The patch of target surface addressed here asks a binder to do several things at once. Exposed aromatic and aliphatic side chains want greasy, well-fitted partners, while close by sit a basic arginine and lysine, some acidic residues, and a loop of polar groups around a proline. A binder has to cover the greasy part without stranding the charges.

The target was a WYL domain-containing protein from Prochlorothrix hollandica, and the binder was a nanobody, a single antibody domain that makes contact mainly through three loops, CDR1 to CDR3. Every structure and every binding outcome described here was computed, not measured. Residues are numbered sequentially along each chain as shown.

Target sequence: MDTLEVELLLQGSLAFRYRSKGNQDLSVVWDEHQPIKRVIRRTHSLFWLFREVRAYGLDCYIGGPSLVRDRFVAETRSLLAQYESTEVEI
Starting binder sequence: QVQLQESGGGLVQAGGSLRLSCAASGYTLSIQVYGWYRQAPGKEREFVAAINKDDNTGYADSVKGRFTISRDNAKNTVYLQMNSLKPEDTAVYYCAANTRDYRIRTYWGQGTQVTVSS

In the starting model, the binder's V33 (CDR1), A50, N52 and N56 (CDR2) surrounded the target's F16. The binder's Y37 and A96 lay against the target's P35, N98 hydrogen-bonded to Q11, R100 formed a salt bridge with D59, and I104 covered Q11 and I36. This was the first baseline. Each design below changed the baseline of its moment.

## Design 1: positions 34, 98 and 102

The swaps were Y to F at position 34 (CDR1), and N to F at position 98 and Y to G at position 102 (both CDR3). With them, the binder was predicted to bind the target much less tightly, so the baseline stayed. N98 had hydrogen-bonded to the target's Q11 and touched P35; F98 kept P35 and reached Q34, but lost the hydrogen bond. Position 34 gave up a slight touch on P35, and position 102 met nothing before or after. A likely factor is that phenylalanine's side chain cannot hydrogen-bond to Q11 as asparagine's can.

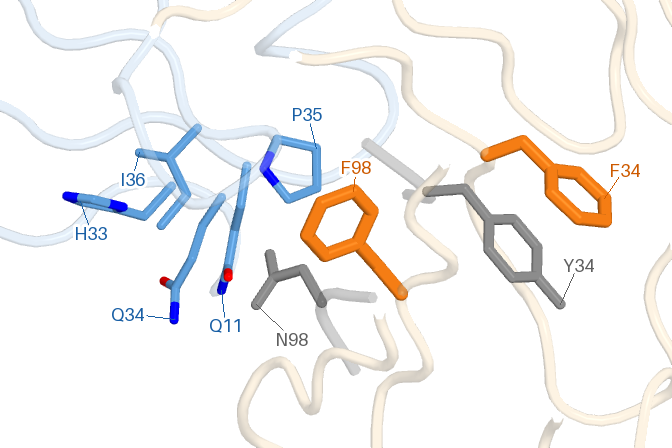
Y to F at position 34 and N to F at position 98, near the target's Q11, Q34 and P35 (old side chains gray, new ones orange, target residues blue). The close-ups each come from a single predicted structure, whose polar contacts are dashed; only those that persist from model to model count as bonds in the text.

## Design 2: positions 56 and 58

Two CDR2 swaps were made: N to D at position 56 and G to S at position 58. Where they were made, the binder's predicted affinity climbed, and this design became the new baseline. N56 had only rested on the target's F16; D56 kept that contact and added a salt bridge with R17. G58 had grazed F16 and W30, whereas S58 sat firmly against both and hydrogen-bonded to W30. The gain plausibly reflects a negative charge placed beside a positive one, though the two swaps were not separated.

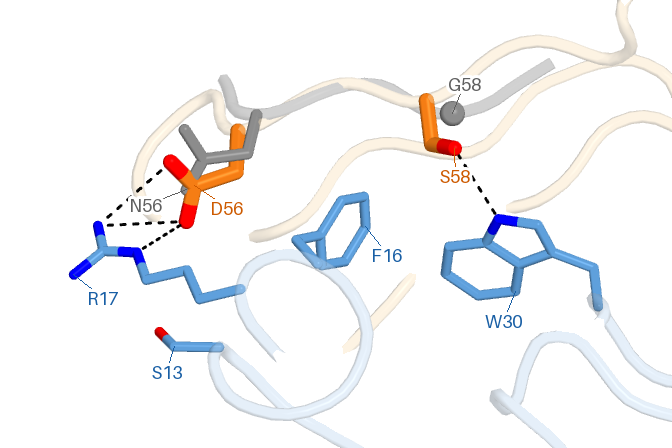
N to D at position 56 and G to S at position 58, near the target's F16, R17 and W30.

## Design 3: positions 52 and 104

Here N became L at position 52 (CDR2) and I became S at position 104 (CDR3). The effect on predicted binding was negative, and the baseline stayed. L52 touched more of the target than N52 had, adding G12 and S13 to F16. S104, however, lost the contacts I104 had made with Q11 and I36, and the binder's D54 lost a hydrogen bond to the target's S13. Serine, small and polar, probably made a poor partner for the greasy I36.

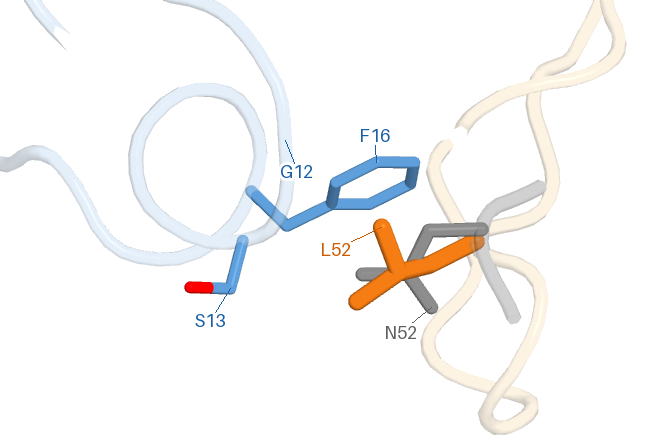
N to L at position 52, near the target's G12, S13 and F16.

## Design 4: positions 50 and 98

The swaps were A to Q at position 50 (CDR2) and N to I at position 98 (CDR3). Computationally, this binder compared very unfavorably with the baseline, which was kept. A50 had nestled against the target's F16 and W30, and N98 against P35. The variant could not be placed reliably on the target, so its new contacts cannot be read. Glutamine is much larger than alanine, and it may not have fitted beside those two aromatics.

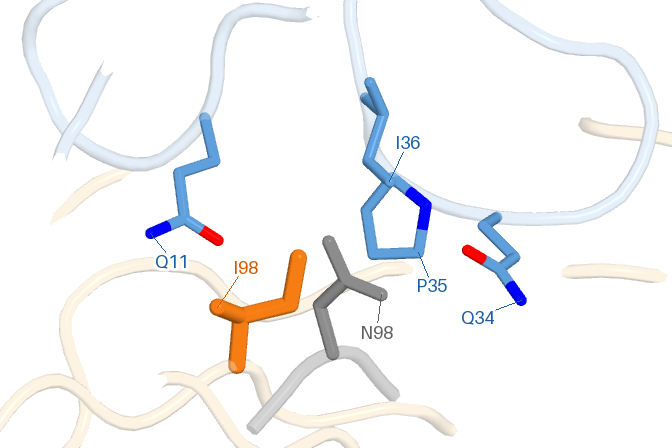
N to I at position 98, near the target's Q11, P35 and I36.

## Design 5: positions 35 and 96

This design carried G to D at position 35 (CDR1) and A to L at position 96 (CDR3). Of the two, baseline and variant, the better predicted binder was the baseline, by a wide margin, and it was retained. G35 had only grazed the target's P35, while A96 rested squarely on it. No dependable pose emerged for the variant. Both swaps added bulk next to P35, which may have crowded the interface.

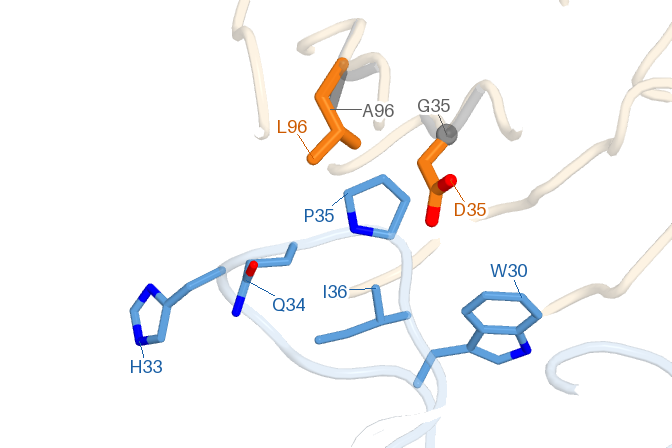
G to D at position 35 and A to L at position 96, laid onto the earlier design's pose near the target's Q34 and P35.

## Design 6: positions 50 and 56

Two CDR2 residues changed: A to S at position 50 and D to I at position 56. With these swaps, the binder was predicted to bind far less tightly, and the baseline stayed. A50 had touched the target's F16 and W30; D56 had touched F16 and held the salt bridge with R17. The variant's pose was too uncertain to show what replaced them. Isoleucine carries no charge, so losing the partner for R17 may have contributed.

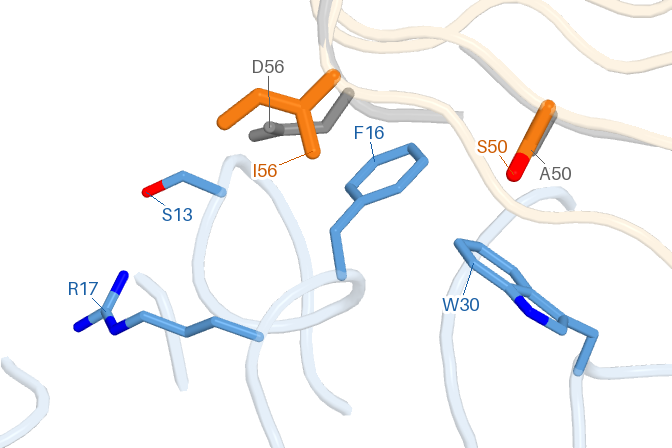
A to S at position 50 and D to I at position 56, near the target's F16, R17 and W30.

## Design 7: positions 33 and 58

The swaps were V to I at position 33 (CDR1) and S to D at position 58 (CDR2). Where they were made, predicted affinity climbed, and the design became the new baseline. V33 had touched the target's F16 and P35; I33 also reached Q11 and W30. D58 kept S58's contacts with F16 and W30, including the hydrogen bond to W30, and gained a salt bridge with K37. I104 let go of Q11. Isoleucine's slightly larger greasy surface may have helped, but with both swaps made together the credit cannot be divided.

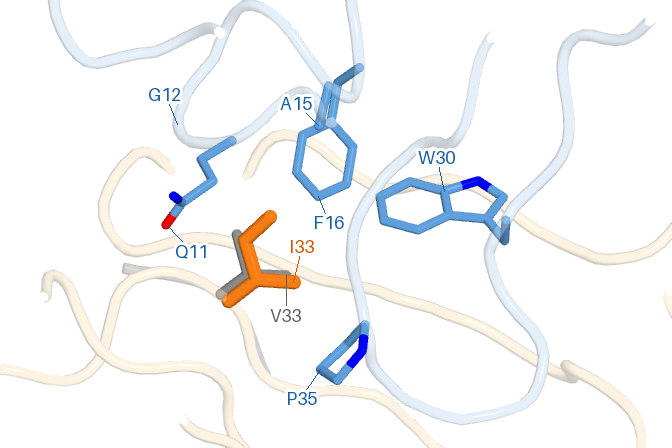
V to I at position 33, near the target's Q11, F16, W30 and P35.

## Design 8: positions 52, 104 and 106

N became I at position 52 (CDR2), while I became W at position 104 and T became Q at position 106 (both CDR3). The effect on predicted binding was negative, and the baseline was kept. Yet contacts grew: I52 added G12 to F16, and W104 spread from I36 alone across L9, L10, Q11, D59, C60 and Y61. Q106 still met Q34, as T106 had, and two new hydrogen bonds formed elsewhere. The contacts do not explain this result, a reminder that more touching need not mean a better predicted binder.

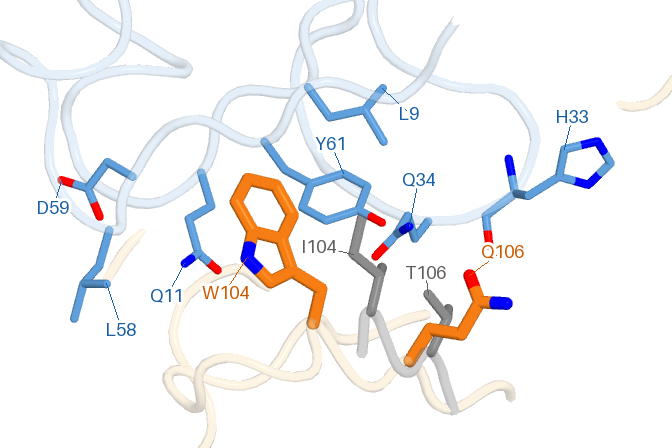
I to W at position 104 and T to Q at position 106, near the target's L9, Q11, Q34, D59 and Y61.

## Design 9: positions 56, 98 and 104

The swaps were D to N at position 56 (CDR2), and N to L at position 98 and I to P at position 104 (both CDR3). Computationally, this binder performed comparably to the baseline, which therefore stayed. N56 still touched the target's F16 but gave up the salt bridge with R17, and P104 lost I104's contact with I36. In return, L98 added Q11 and I36 to the existing contact with P35, and T106 reached P35. The losses and gains may have offset each other.

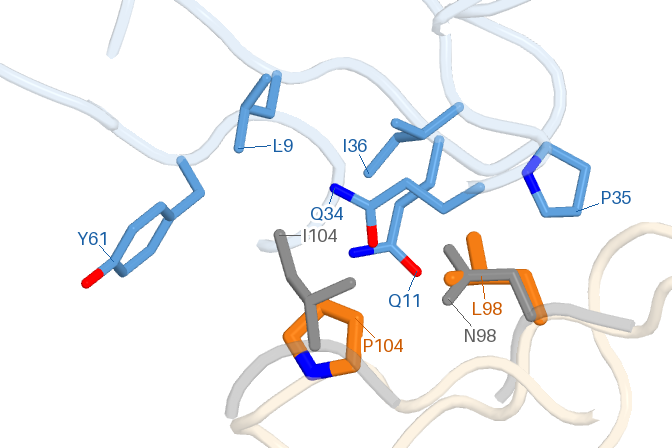
N to L at position 98 and I to P at position 104, near the target's Q11, P35 and I36.

## Design 10: positions 35, 98 and 102

This design combined G to Y at position 35 (CDR1) with N to W at position 98 and Y to F at position 102 (both CDR3). Of the two, the baseline was predicted to be much the better binder, and it was kept. G35 had just brushed the target's P35, N98 had rested on it, and Y102 had no lasting contact. The variant settled into no trustworthy pose. Two large aromatic side chains arriving near P35 may simply have been too bulky.

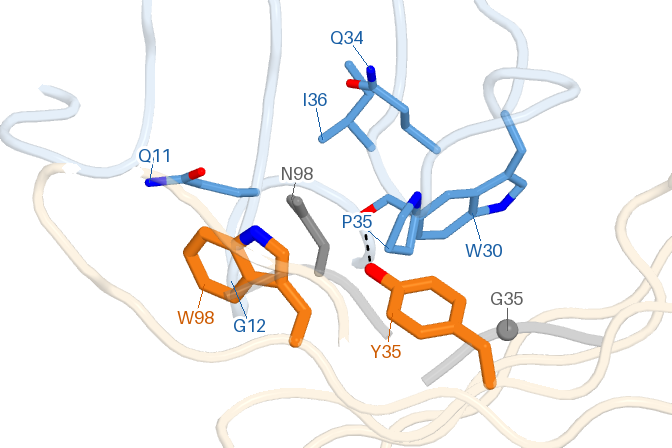
G to Y at position 35 and N to W at position 98, near the target's Q11, W30 and P35.

## Design 11: positions 33, 97 and 99

I became P at position 33 (CDR1), A became V at position 97 and T became V at position 99 (both CDR3). With these swaps, the binder was predicted to bind far less tightly, leaving the baseline in place. I33 had touched the target's Q11, F16, W30 and P35; P33 kept only F16. V97 still grazed P35, V99 lost a faint touch on Q11, and the unchanged R100 lost its salt bridge with D59. Proline's smaller greasy surface probably covered this patch less well.

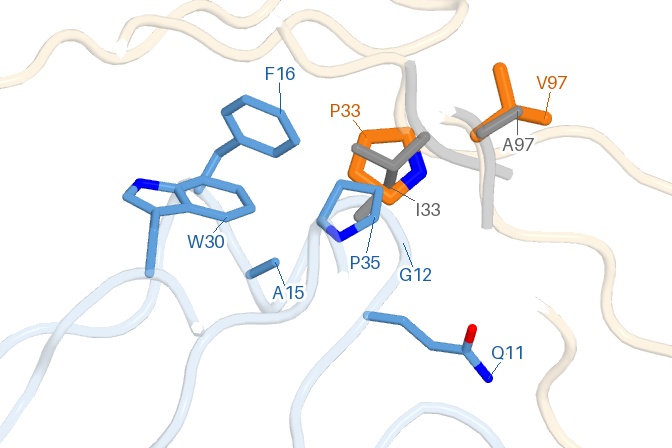
I to P at position 33 and A to V at position 97, near the target's Q11, F16, W30 and P35.

## Design 12: positions 34, 52 and 99

The swaps were Y to T at position 34 (CDR1), N to D at position 52 (CDR2) and T to V at position 99 (CDR3). Where they were made, predicted affinity climbed, and this design became the new baseline. T34 gave up a slight touch on the target's P35, D52 stayed against F16 as N52 had, and V99 still skimmed Q11. The new contacts came from unchanged residues: D54 formed a salt bridge with R17, N98 hydrogen-bonded to Q11, and I33 reached G12. Extra negative charge near R17 may have helped, although no single swap can be credited.

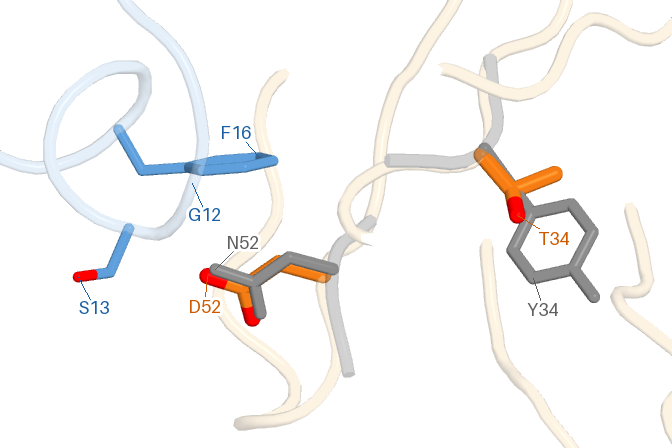
Y to T at position 34 and N to D at position 52, near the target's G12, S13 and F16.

## Design 13: positions 35 and 106

G became L at position 35 (CDR1) and T became P at position 106 (CDR3). The effect on predicted binding was negative, and the baseline stayed. L35 gained firm contact with the target's W30 and P35, while P106 kept P35 but lost Q34. Elsewhere, N98 and W108 gained contacts with P35, but I33 lost P35, Y37 lost Q34, and D54 lost its salt bridge with R17. The added bulk of leucine may have pushed neighbors out of place.

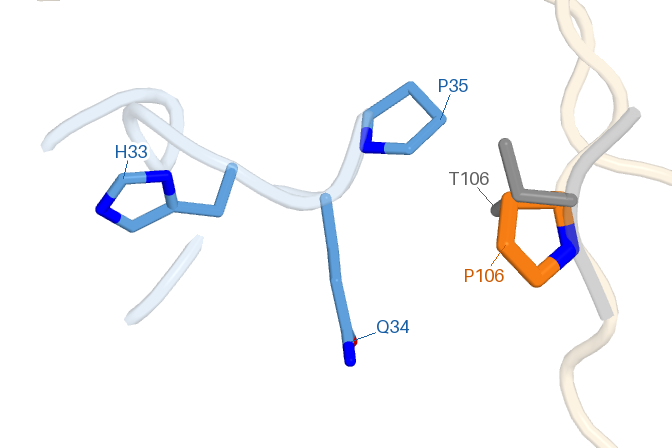
T to P at position 106, near the target's H33, Q34 and P35.

## Design 14: positions 56 and 100

The swaps were D to S at position 56 (CDR2) and R to I at position 100 (CDR3). Computationally, this binder compared unfavorably with the baseline, which was retained. S56 still touched the target's F16 but no longer bridged to R17, and D54's bridge to R17 disappeared too. I100 rested on Q11, replacing R100's salt bridge with D59. Losing opposite-charge pairs with both R17 and D59 is a plausible cause.

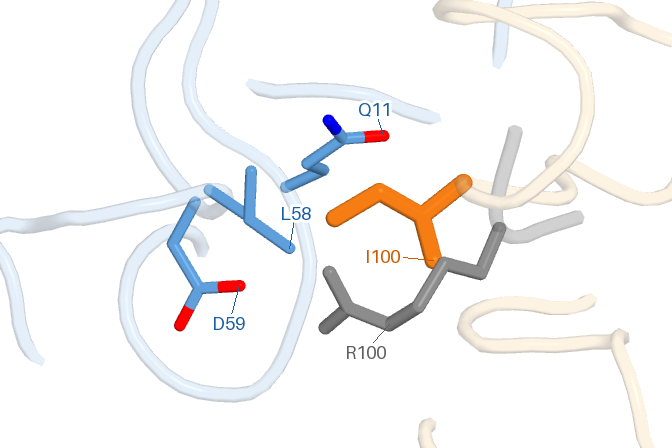
R to I at position 100, near the target's Q11, L58 and D59.

## Design 15: positions 50, 51 and 106

A became D at position 50 and I became F at position 51 (both CDR2), and T became D at position 106 (CDR3). Of the two, the baseline was predicted to be by far the better binder, and it stayed. A50 had lain against the target's F16 and W30, I51 had skimmed F16, and T106 had touched Q34 and P35. The variant had no pose worth interpreting. Aspartate is both larger than alanine and charged, a doubtful match for two aromatics at position 50.

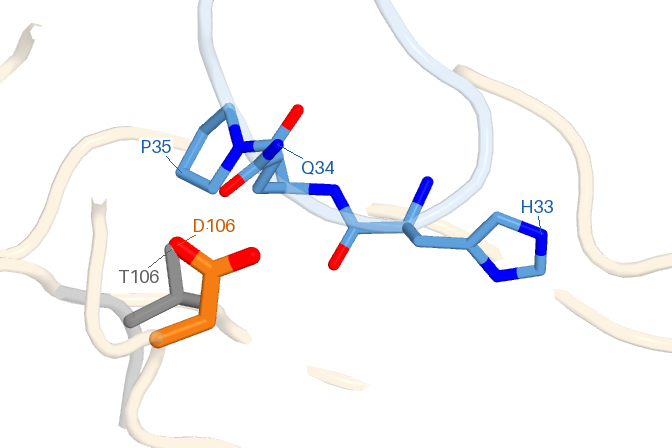
T to D at position 106, laid onto the earlier design's pose near the target's Q34 and P35.

## Design 16: positions 50, 58 and 97

The swaps were A to V at position 50 and D to E at position 58 (both CDR2), and A to E at position 97 (CDR3). With them, the binder was predicted to bind much less tightly, and the baseline was kept. V50 held the target's F16 and W30 and added P35; E58 kept its W30 hydrogen bond and bridged to K37; E97 still only grazed P35. But D54 and D56, both unchanged, lost their salt bridges with R17. That loss may have outweighed the new contacts.

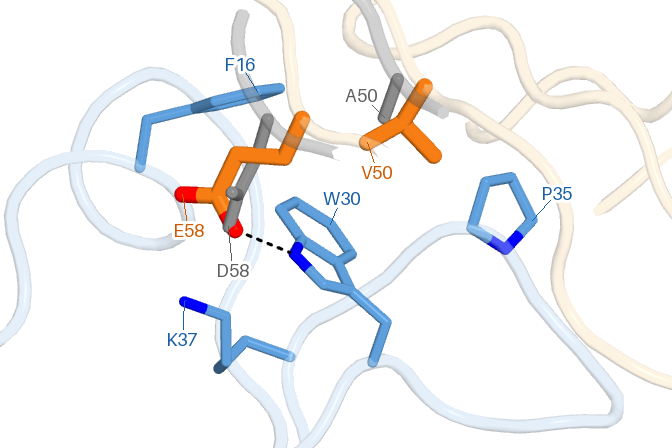
A to V at position 50 and D to E at position 58, near the target's F16, W30, P35 and K37.

## Design 17: positions 35 and 56

G became R at position 35 (CDR1) and D became S at position 56 (CDR2). Where these swaps were made, predicted affinity slipped badly, so the baseline stayed. G35 had barely met the target's P35, and D56 had both touched F16 and bridged to R17. The variant's placement was too uncertain to read. Arginine's long side chain in place of glycine's lone hydrogen may have been hard to accommodate.

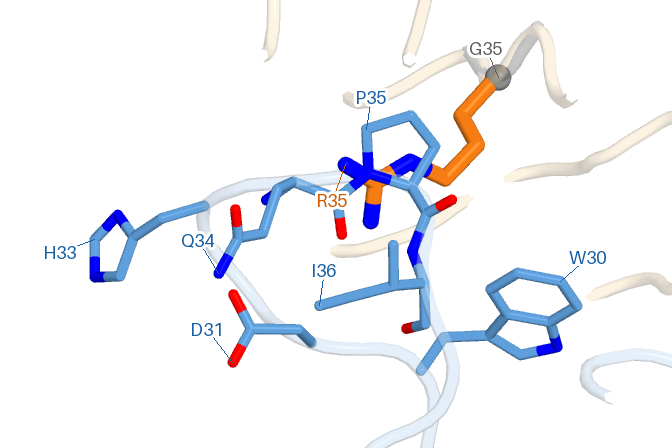
G to R at position 35, laid onto the earlier design's pose near the target's W30, Q34 and P35.

## Design 18: positions 35 and 54

The swaps were G to I at position 35 (CDR1) and D to E at position 54 (CDR2). The effect on predicted binding was negative, and the baseline stayed. E54 kept D54's salt bridge with the target's R17, and I35 gained contact with W30 and P35. The binder's R45 formed new hydrogen bonds with the backbone of E32 and with H33. Against that, Y37 lost its contacts with Q34 and P35, and N98 exchanged its hydrogen bond to Q11 for one to the backbone of P35. Bulk at position 35 may again have disturbed its neighbors.

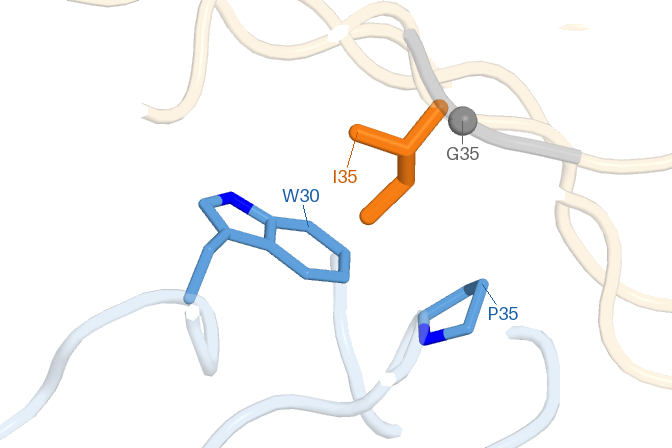
G to I at position 35, near the target's W30 and P35.

## What this target wants from a binder

The best design overall was the one from Design 12, predicted to bind far better than the starting binder. It carried I33, T34, D52, D56, D58 and V99.

Final binder sequence: QVQLQESGGGLVQAGGSLRLSCAASGYTLSIQITGWYRQAPGKEREFVAAIDKDDDTDYADSVKGRFTISRDNAKNTVYLQMNSLKPEDTAVYYCAANVRDYRIRTYWGQGTQVTVSS

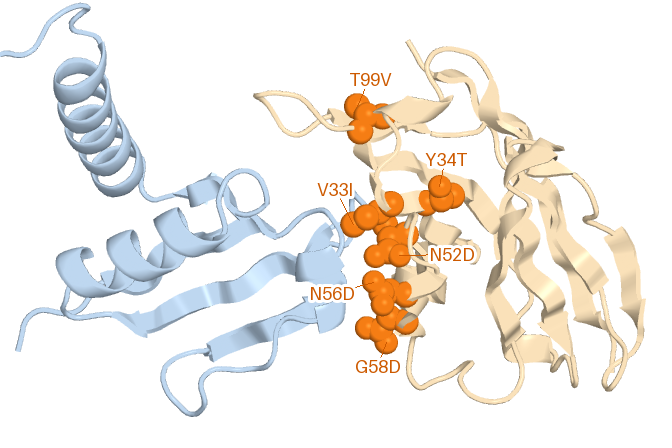
The whole final complex, with the target pale blue, the binder pale orange, and side chains that differ from the start shown as orange spheres.

The predictions favored a compact greasy center. Isoleucine at position 33 covered the target's F16, W30 and P35, and alanine at position 50 fitted against F16 and W30. Every replacement tried at position 50, whether Q, S, D or V, came in a much weaker predicted binder, though always with other swaps. Position 35 favored glycine: D, Y, L, R and I all appeared in designs predicted to be weaker, even when they gained contacts.

Around that center, the predictions favored acids in CDR2. D54 and D56 faced R17, and D58 hydrogen-bonded to W30; its salt bridge with K37 was absent from the final model. D52 belonged to an improved design, but its own share is unknown. The case for D56 is not absolute, since asparagine there was neutral alongside two other swaps. In CDR3, R100 suited D59, and replacing it with isoleucine accompanied a predicted loss.

At position 98, asparagine could hydrogen-bond to Q11. F, I and W there came in designs predicted to be weaker, while L came in a neutral one. Isoleucine at position 104 covered L9, Q11, I36 and Y61; serine and tryptophan accompanied losses, and proline a tie. Threonine at position 106 and alanine at position 96 were also best left alone on this evidence. Y37, F47 and W108 all made contacts in the final interface but were never varied, so their importance remains untested.

The predictions therefore favored keeping small residues where the fit is close, matching R17 and D59 with opposite charges, and avoiding bulk added merely to gain contact.